# Fitting a helical minibinder to a DUF1857 protein

This site on a DUF1857 domain-containing protein from Pseudohongiella mixes oily side chains with charged and hydroxyl-bearing ones. A binder must cover the nonpolar surface without stripping water from polar groups and leaving them unpaired.

Target sequence: MEFEHIIEVNDLSNPDMLALSREVLWQGLVYRASYPDHFNPALSCRLEPGTENRFVRCIDVGELQLRDEVTLVPMQEIHTLIDGRTQAMHAESVTSIDEPEPGRLFVRFRYRRDAIAVEGGLNANDYLKEAYRQQDLEAIKTIREMAANKQLSGNSGH

Starting binder, 82 residues in three helices: MSEEEEEEEEFDEDDFEEFKELLQELIFMLIFDAIYSGAISPETIKEIADDLARLLKKFEKNKEVDEEDIEKLRRFLDILQR

The two are predicted to dock like this:
């Protein structure tokens, strides 16, 4: 399965909307990558030490465990990788910031994972794609709320 | 068509390896979708996770698979594909 969508973060035609800076948006996206369990209570997540821009998430769902590697391209992209050479499944995500005009911010989400070989995969994936869209929309909404409450840029809990 | 379940249905000779691969794939699929998907409630995610963990322990302990186990995995696959 491979899927991409884009969300507009700042609407410059709407003067009532608080515009986020690229830095505040970036800090919110890094927070989501670092604390996915704050966005889904079915998860628990522990970070293994790494470099400034590369770390491992140890994620638990009930008694199940998964490890993925997060790579940061500061102020630009967040990559996650479940390496199919060392784990039973290959899965990737890329979250990137697009700024076609100063202050006009978009976040592009790209997902790719191996599908288990079953019929109806294309049609079944339409429901999953909508779920990914909705969760990403909720994440952007949460980041905007955190920004409005001064919880980013040094207040993210790190 | 998309009857690419040949390994699970058509061939019994390596059933234990095929079951193990499907089980591991469902485990990773569940966790990946829990991180990025909102379609399945947290309660349902935890129920599936606990069932998959029990099946994994049963398989590792006994090296046995029955038809009920296979049917349960197929049902979870259907849930995760929605």
């Amino acid at each position: 399965m491979e899927f991409e969508h884009i969300i507009e973060v700042n609407d410059l035609s709407n003067p009532d909307m608080l515009a986020l800076s690229r830095e505040v948006l970036w800090q919110g996206l890094v927070y989501r990558a670092s604390y996915p369990d704050h966005f889904n209570p079915a998860l628990s997540c522990r970070l293994e030490p790494g470099t400034e821009n590369r770390f491992v998430r140890c994620i638990d769902v009930g008694e199940l465990q998964l490890r993925d590697e997060v790579t940061l391209v500061p102020m630009q992209e967040i990559h996650t990788l479940i390496d199919g050479r060392t784990q039973a499944m290959h899965a990737e995500s890329v979250t990137s910031i697009d700024e076609p005009e100063p202050g006009r911010l978009f976040v592009r989400f790209r997902y790719r994972r191996d599908a288990i070989a079953v019929e109806g995969g294309l049609n079944a994936n339409d429901y999953l794609k909508e779920a990914y869209r909705q969760q990403d929309l909720e994440a952007i909404k949460t980041i905007r709320e955190m920004a409005a409450n001064k919880q980013l840029s040094g207040n993210s809990g790190h | 068509m998309s009857e690419e379940e040949e390994e699970e249905e058509e061939f019994d000779e390596d059933d234990f390896e095929e079951f193990k691969e499907l089980l591991q794939e469902l485990i990773f699929m569940l966790i990946f979708d829990a991180i990025y998907s909102g379609a399945i409630s947290p309660e349902t995610i935890k129920e599936i996770a606990d069932d998959l963990a029990r099946l994994l322990k049963k398989f590792e302990k006994n090296k046995e698979v029955d038809e009920e186990d296979i049917e349960k995995l197929r049902r979870f696959l259907d849930i995760l594909q929605r």

All structures here are computer models, and all binding effects are predicted from them rather than measured. Each step mutates the template, the best design so far. Target residues are labelled as such; all others belong to the binder.

## Step 1: Ser37 to Lys, Leu77 to Met

The backbone of loop residue Ser37 hydrogen-bonds to target Gln135, while Leu77 in helix 3 has no steady contact. What do these mutations do to binding?

Result: They weaken predicted binding. The variant has no reliable modelled placement, so contacts cannot explain the loss.

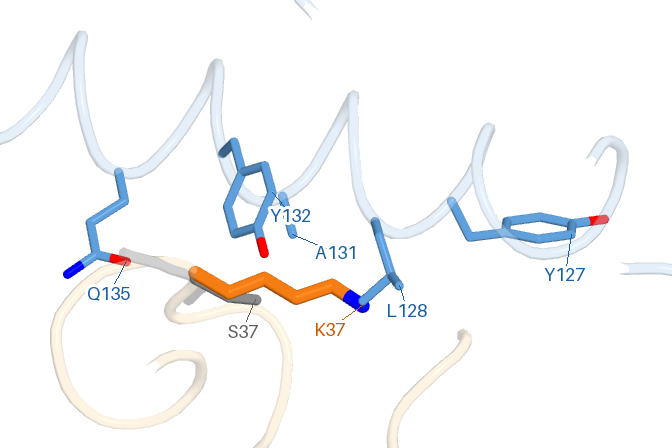
Ser37 to Lys, overlaid on the earlier pose near target Tyr132 and Gln135, with the old side chain gray, the new one orange and target residues blue. Each close-up shows one of several predicted models, with close polar atoms joined by dashes; only those that persist from model to model count as bonds in the text.

## Step 2: Ile35 to Leu, Ile45 to His, Ala49 to Asn, Asp50 to Asn

Ile35 in helix 1 touches target Leu43, Ile59 and Gln135. In helix 2, Ile45 and Ala49 cover target Ala42, Val61 and Leu64, and Asp50 lies near target Glu63. How would this variant's affinity compare?

Result: Predicted affinity is far lower, with no trustworthy pose. Placing polar groups against a nonpolar patch may contribute.

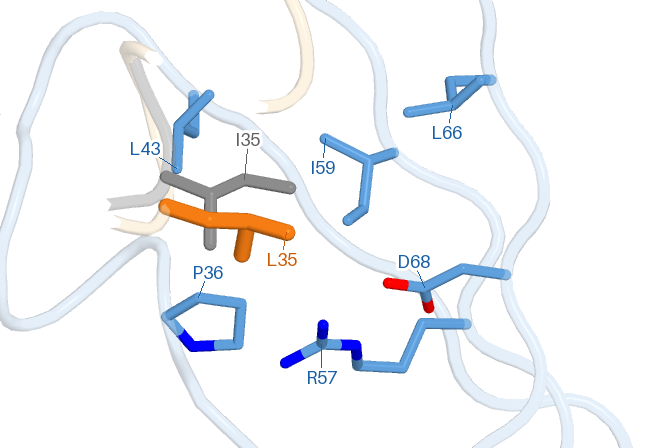
Ile35 to Leu, overlaid on the earlier pose near target Leu43 and Ile59.

## Step 3: Glu3 to Gln, Leu77 to Trp

Neither Glu3, near the chain's start, nor Leu77 steadily touches the target. Do these mutations leave binding intact?

Result: No, they impair predicted binding. The variant's placement is uncertain, leaving the cause open.

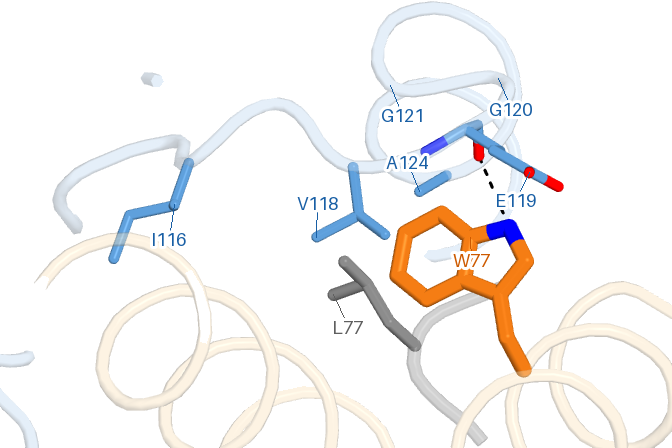
Leu77 to Trp near target Ile116 and Val118.

## Step 4: Leu26 to Thr, Leu56 to Gln

Leu26 in helix 1 and Leu56 in helix 2 both lack steady target contacts. Is it true that replacing them would impair recognition?

Result: Not true; predicted recognition improves greatly, and this becomes the template. Thr26 still has no steady contact, and Gln56 only grazes target Leu64. Glu25 gains target Met89, while Gln24 and Ala53 lose some packing. Asp50 no longer sits near target Glu63, which may ease repulsion, but the contacts hardly explain so large a gain.

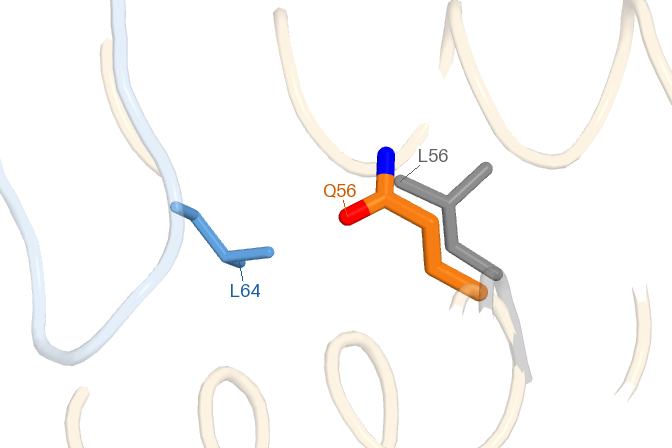
Leu56 to Gln beside target Leu64.

## Step 5: Leu77 to Trp, Gln81 to Ile

In this template, Leu77 rests on target Ile116 and Val118, and the backbone of nearby Gln81 hydrogen-bonds to target Asn125. Does the variant outperform the template?

Result: No, it is predicted to underperform. Ile81 meets target Tyr127, but Trp77 has no steady partner and Tyr36 loses target Ser93. Tryptophan may be too bulky for leucine's place.

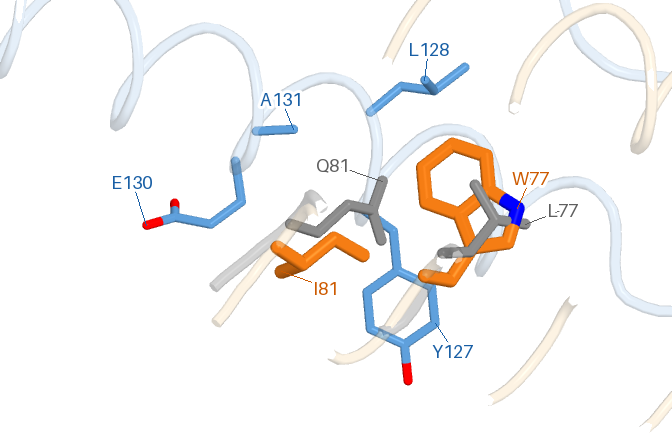
Gln81 to Ile and Leu77 to Trp, with the old binder overlaid on the new pose and target Tyr127 and Leu128 drawn.

## Step 6: Phe32 to Asp, Gln81 to Ser

Phe32 in helix 1 nestles against target Ala91, Arg113 and Tyr132; the Gln81 backbone bonds to target Asn125. What does this pair do to binding?

Result: It greatly weakens predicted binding. The pose shifts, Ser81 has no steady contact, and Phe28 leaves target Leu66 and Ile82. Asp32 hydrogen-bonds to target Tyr132, but that probably cannot repay exchanging a broad ring for a charge that prefers water.

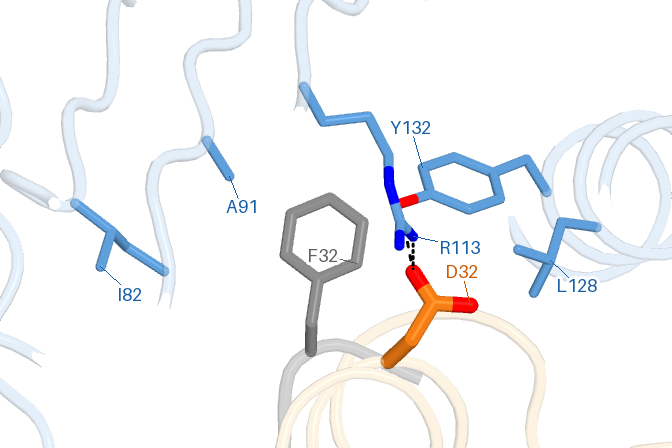
Phe32 to Asp among target Ala91, Arg113 and Tyr132.

## Step 7: Tyr36 to Glu, Ala53 to Glu, Gln56 to Met, Arg82 to Gly

Tyr36 in helix 1 hydrogen-bonds to target Arg57, Thr80 and Ser93 and lies against target Tyr111 and Tyr132. The other three residues only brush the target. How would affinity compare after these mutations?

Result: Predicted affinity is lower. Glu36 loses those hydrogen bonds, and Met56 and Gly82 make only faint contact. Glu53 bonds to the backbone of target Glu63 but brings like charges together. Both the lost tyrosine and this repulsion could matter.

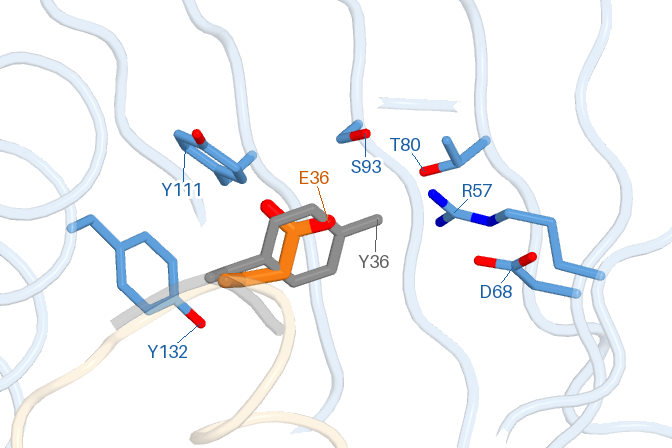
Tyr36 to Glu near target Arg57, Thr80 and Ser93.

## Step 8: Tyr36 to Phe, Leu77 to Lys

Tyr36 offers its hydroxyl to target Arg57, Thr80 and Ser93, while Leu77 covers target Ile116 and Val118. Does binding stay intact?

Result: No, predicted binding is severely impaired. Phe36 only skims target Arg32 and Gln135, and Lys77 has no steady contact. The hydroxyl may hold the ring in place, although losing Leu77 could share the blame.

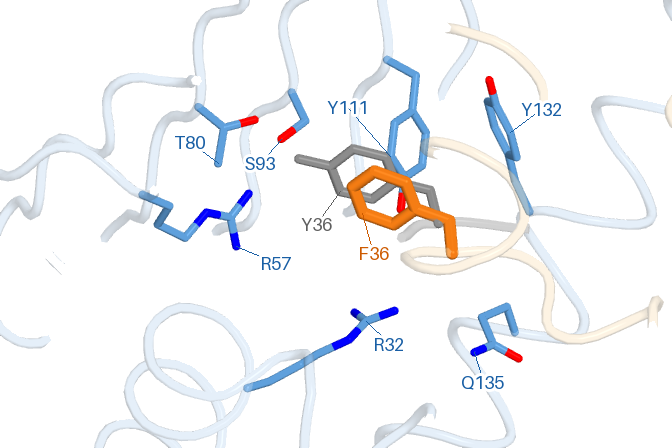
Tyr36 to Phe with target Arg32, Arg57, Ser93 and Gln135.

## Step 9: Leu30 to Ile, Arg82 to His

Leu30 in helix 1 grazes target Leu64; terminal Arg82 brushes target Asn125, Tyr127 and Leu128. Is it true that these mutations would impair recognition?

Result: True, predicted recognition falls sharply. Both new residues still touch only lightly, while Glu25 loses target Met89 and Ile116. Isoleucine branches near the backbone and may disturb the helix, but direct contacts do not explain the size of the drop.

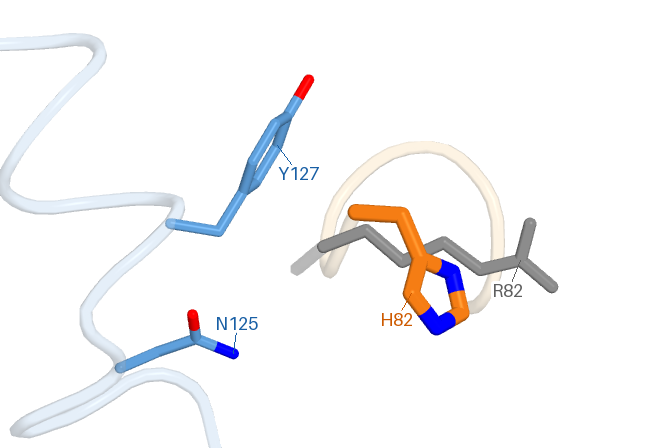
Arg82 to His near target Asn125 and Tyr127.

## Step 10: Glu25 to Gln, Phe28 to Ala

In helix 1, Glu25 touches target Met89 and Ile116, and Phe28 touches target Leu66, Ile82, Met89 and Ala91. Does this variant outperform the template?

Result: Yes, it is predicted to bind better and becomes the template. Gln25 hydrogen-bonds to the backbone of target Ala88. Ala28 keeps only target Met89, but Met29 and Ile31 gain packing and Asp33 forms a salt bridge with target Arg113. Removing the ring may let the helix settle better, though the mutations are not tested separately.

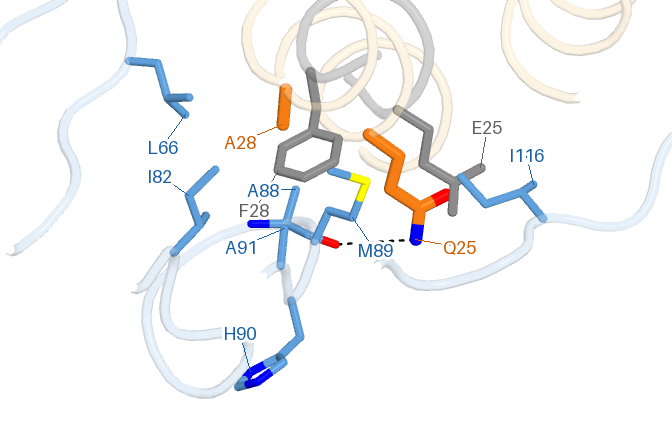
Phe28 to Ala and Glu25 to Gln near target Ala88, Met89 and Ile116.

## Step 11: Leu30 to Phe, Phe32 to His, Leu77 to Ser, Asp78 to Glu

Phe32 contacts target Ile82, Ala91, Arg113 and Tyr132, and Leu77 covers target Ile116 and Val118. Leu30 and Asp78 make only glancing contact. How would the variant's affinity compare?

Result: Predicted affinity is lower. Phe30 reaches target Val61 and Leu64, and His32 hydrogen-bonds to target Tyr132, but Ser77 and Glu78 make little or no contact. Lost nonpolar surface at positions 32 and 77 may outweigh the additions.

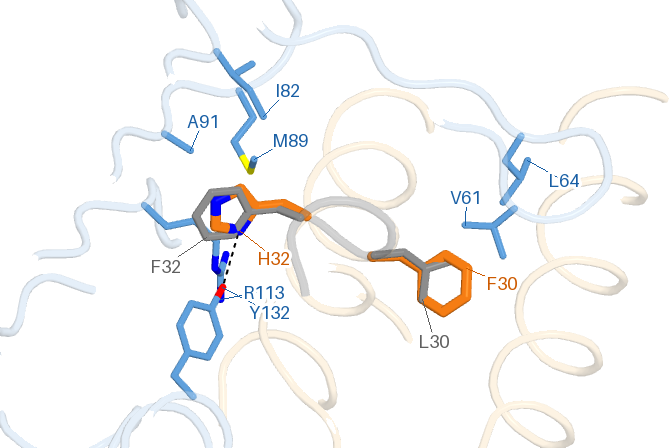
Phe32 to His and Leu30 to Phe with target Val61, Leu64 and Tyr132.

## Step 12: Phe32 to Tyr, Ile35 to Asp

Phe32 sits against target Ala91, Tyr132 and their neighbours, and Ile35 against target Ile59. Do these mutations leave binding intact?

Result: No, they impair predicted binding. Tyr32 keeps the ring's contacts. Asp35 forms a salt bridge with target Arg57 but approaches target Asp68, and Tyr36 loses target Ser93. The added charge may unsettle this polar cluster.

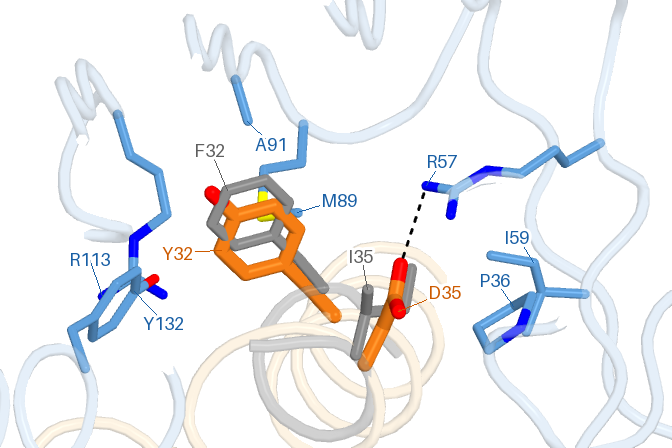
Phe32 to Tyr and Ile35 to Asp near target Arg57, Ile59 and Tyr132.

## Step 13: Ile35 to Thr, Lys57 to Arg

Ile35 touches target Ile59, and Lys57 in helix 2 forms a salt bridge with target Glu63. Is it true that this pair would impair recognition?

Result: Not true; predicted recognition holds about steady, and the template stays. Arg57 of the binder preserves the bridge, while Thr35 only brushes its surroundings. A small neutral residue seems tolerable there.

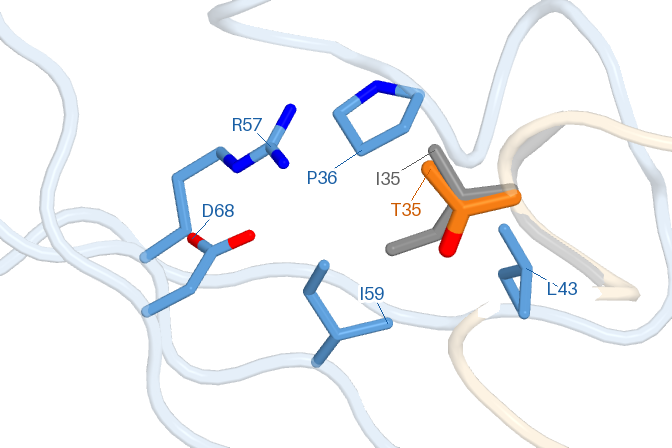
Ile35 to Thr near target Leu43, Arg57 and Ile59.

## Step 14: Ala28 to Ile, Lys46 to Leu, Leu52 to Ile, Asp78 to Asn

Ala28 touches target Met89. In helix 2, Lys46 meets target Ala42 and Leu52 meets target Leu64; in helix 3, Asp78 grazes target Val118 and Asn123. Does the variant outperform the template?

Result: Yes, predicted binding improves, and all four mutations enter the template. Ile28 spans target Ile82, Ala88 and Met89, Asn78 settles on target Val118, and Leu46 and Ile52 keep the same partners. Isoleucine may fill space at position 28 without phenylalanine's bulk, but no single mutation can be credited.

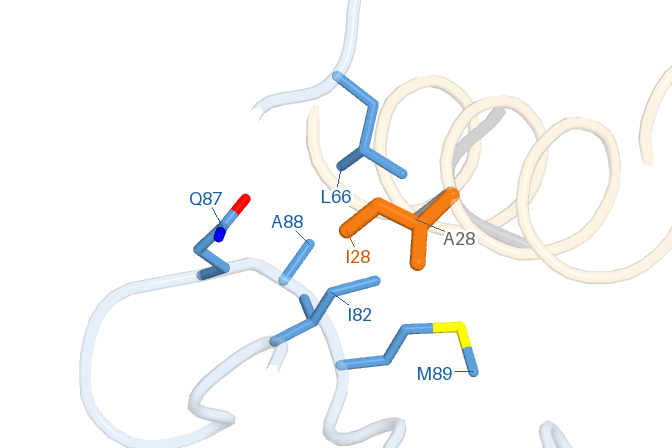
Ala28 to Ile among target Ile82, Ala88 and Met89.

## Step 15: Gln24 to Leu, Ser37 to Gly

Gln24 in helix 1 skims target Ala88, and Ser37 now rests on target Tyr132. What do these mutations do to binding?

Result: Nothing notable is predicted, and the template stays. Leu24 leans on target Ala88, and Gly37 bonds to target Tyr132 backbone to backbone. Glycine's flexibility may offset these additions.

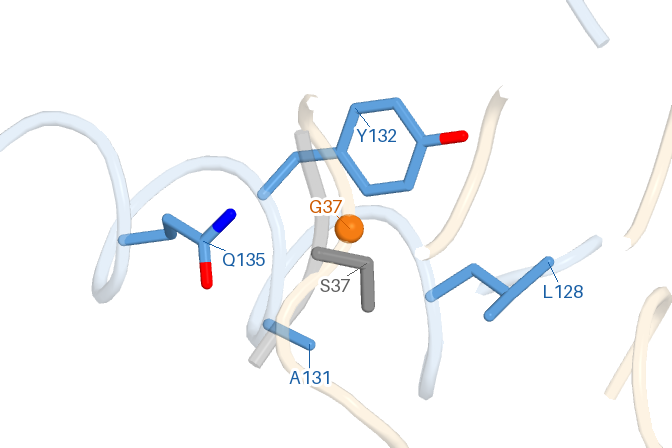
Ser37 to Gly near target Tyr132 and Gln135.

## Step 16: Lys20 to Ala, Asp33 to Asn

In helix 1, Lys20 has no steady contact, while Asp33 pairs with target Arg113 and hydrogen-bonds to target Tyr132. How would affinity compare with both mutated?

Result: Predicted affinity is far lower, and no dependable pose emerges. Neutral asparagine cannot form the salt bridge, a plausible cause, although Lys20 might matter to the binder's own fold.

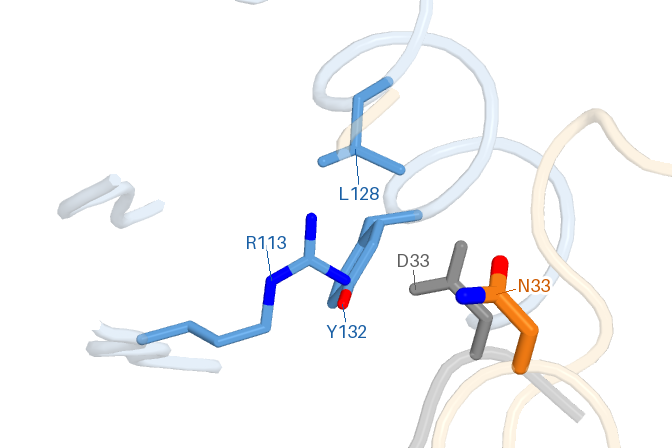
Asp33 to Asn, overlaid on the earlier pose near target Arg113 and Tyr132.

## Step 17: Gln25 to Asn, Tyr36 to Thr, Gln56 to Arg, Leu80 to Tyr

Gln25 bonds to the backbone of target Ala88, and Tyr36 to target Arg57, Thr80 and Ser93. Gln56 grazes target Leu64, and the Leu80 backbone in helix 3 bonds to target Arg113. Does binding stay intact?

Result: No, predicted binding is impaired. All those hydrogen bonds disappear, as does the Asp33 salt bridge, though Arg56 bonds to the backbone of target Glu63. Asn25 and Thr36 are probably too short to reach the former partners.

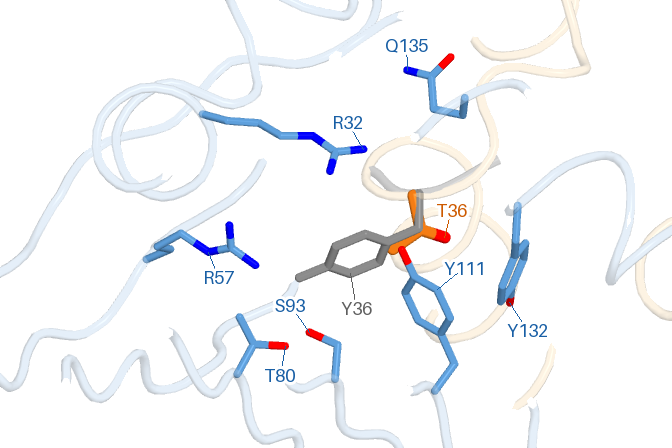
Tyr36 to Thr near target Arg57, Ser93 and Tyr111.

## The final design

The best design is the template from step 14, predicted to bind far better than the start. It carries Glu25 to Gln, Leu26 to Thr, Phe28 to Ile, Lys46 to Leu, Leu52 to Ile, Leu56 to Gln and Asp78 to Asn, and its interface is modelled with confidence.

Final sequence: MSEEEEEEEEFDEDDFEEFKELLQQTIIMLIFDAIYSGAISPETILEIADDIARLQKKFEKNKEVDEEDIEKLRRFLNILQR

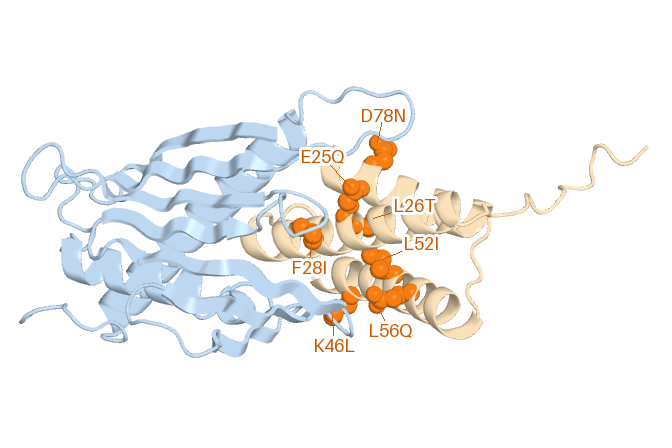
The final complex, with the target pale blue, the binder pale orange and side chains that differ from the start as orange spheres.

## What this target wants from a binder

Every step combines mutations, so preferences at single positions are inferences.

Helix 1 carries most of the interface. The predictions favor tyrosine at position 36, with its hydroxyl reaching target Arg57, Thr80 and Ser93; a nonpolar ring at 32, against target Ala91 and Tyr132; and a negative charge at 33, facing target Arg113. They also favor glutamine at 25, long enough to reach the backbone of target Ala88, and a medium aliphatic residue at 28, beside target Met89.

Around this core, the favored design keeps nonpolar residues at 27, 31, 45, 46, 49 and 52 over target Ala42, Val61 and Leu64. It has leucine at 77 against target Ile116 and Val118, and a positive charge at 57 beside target Glu63. Threonine at 26 and glutamine at 56 are favored together, despite little direct contact.

The predictions disfavor variants that put acids at 32, 35 or 36, neutralize 33, make 45 and 49 polar, or place bulky or polar residues at 77. A new hydrogen bond or salt bridge is best judged alongside the packing and polar partners it displaces.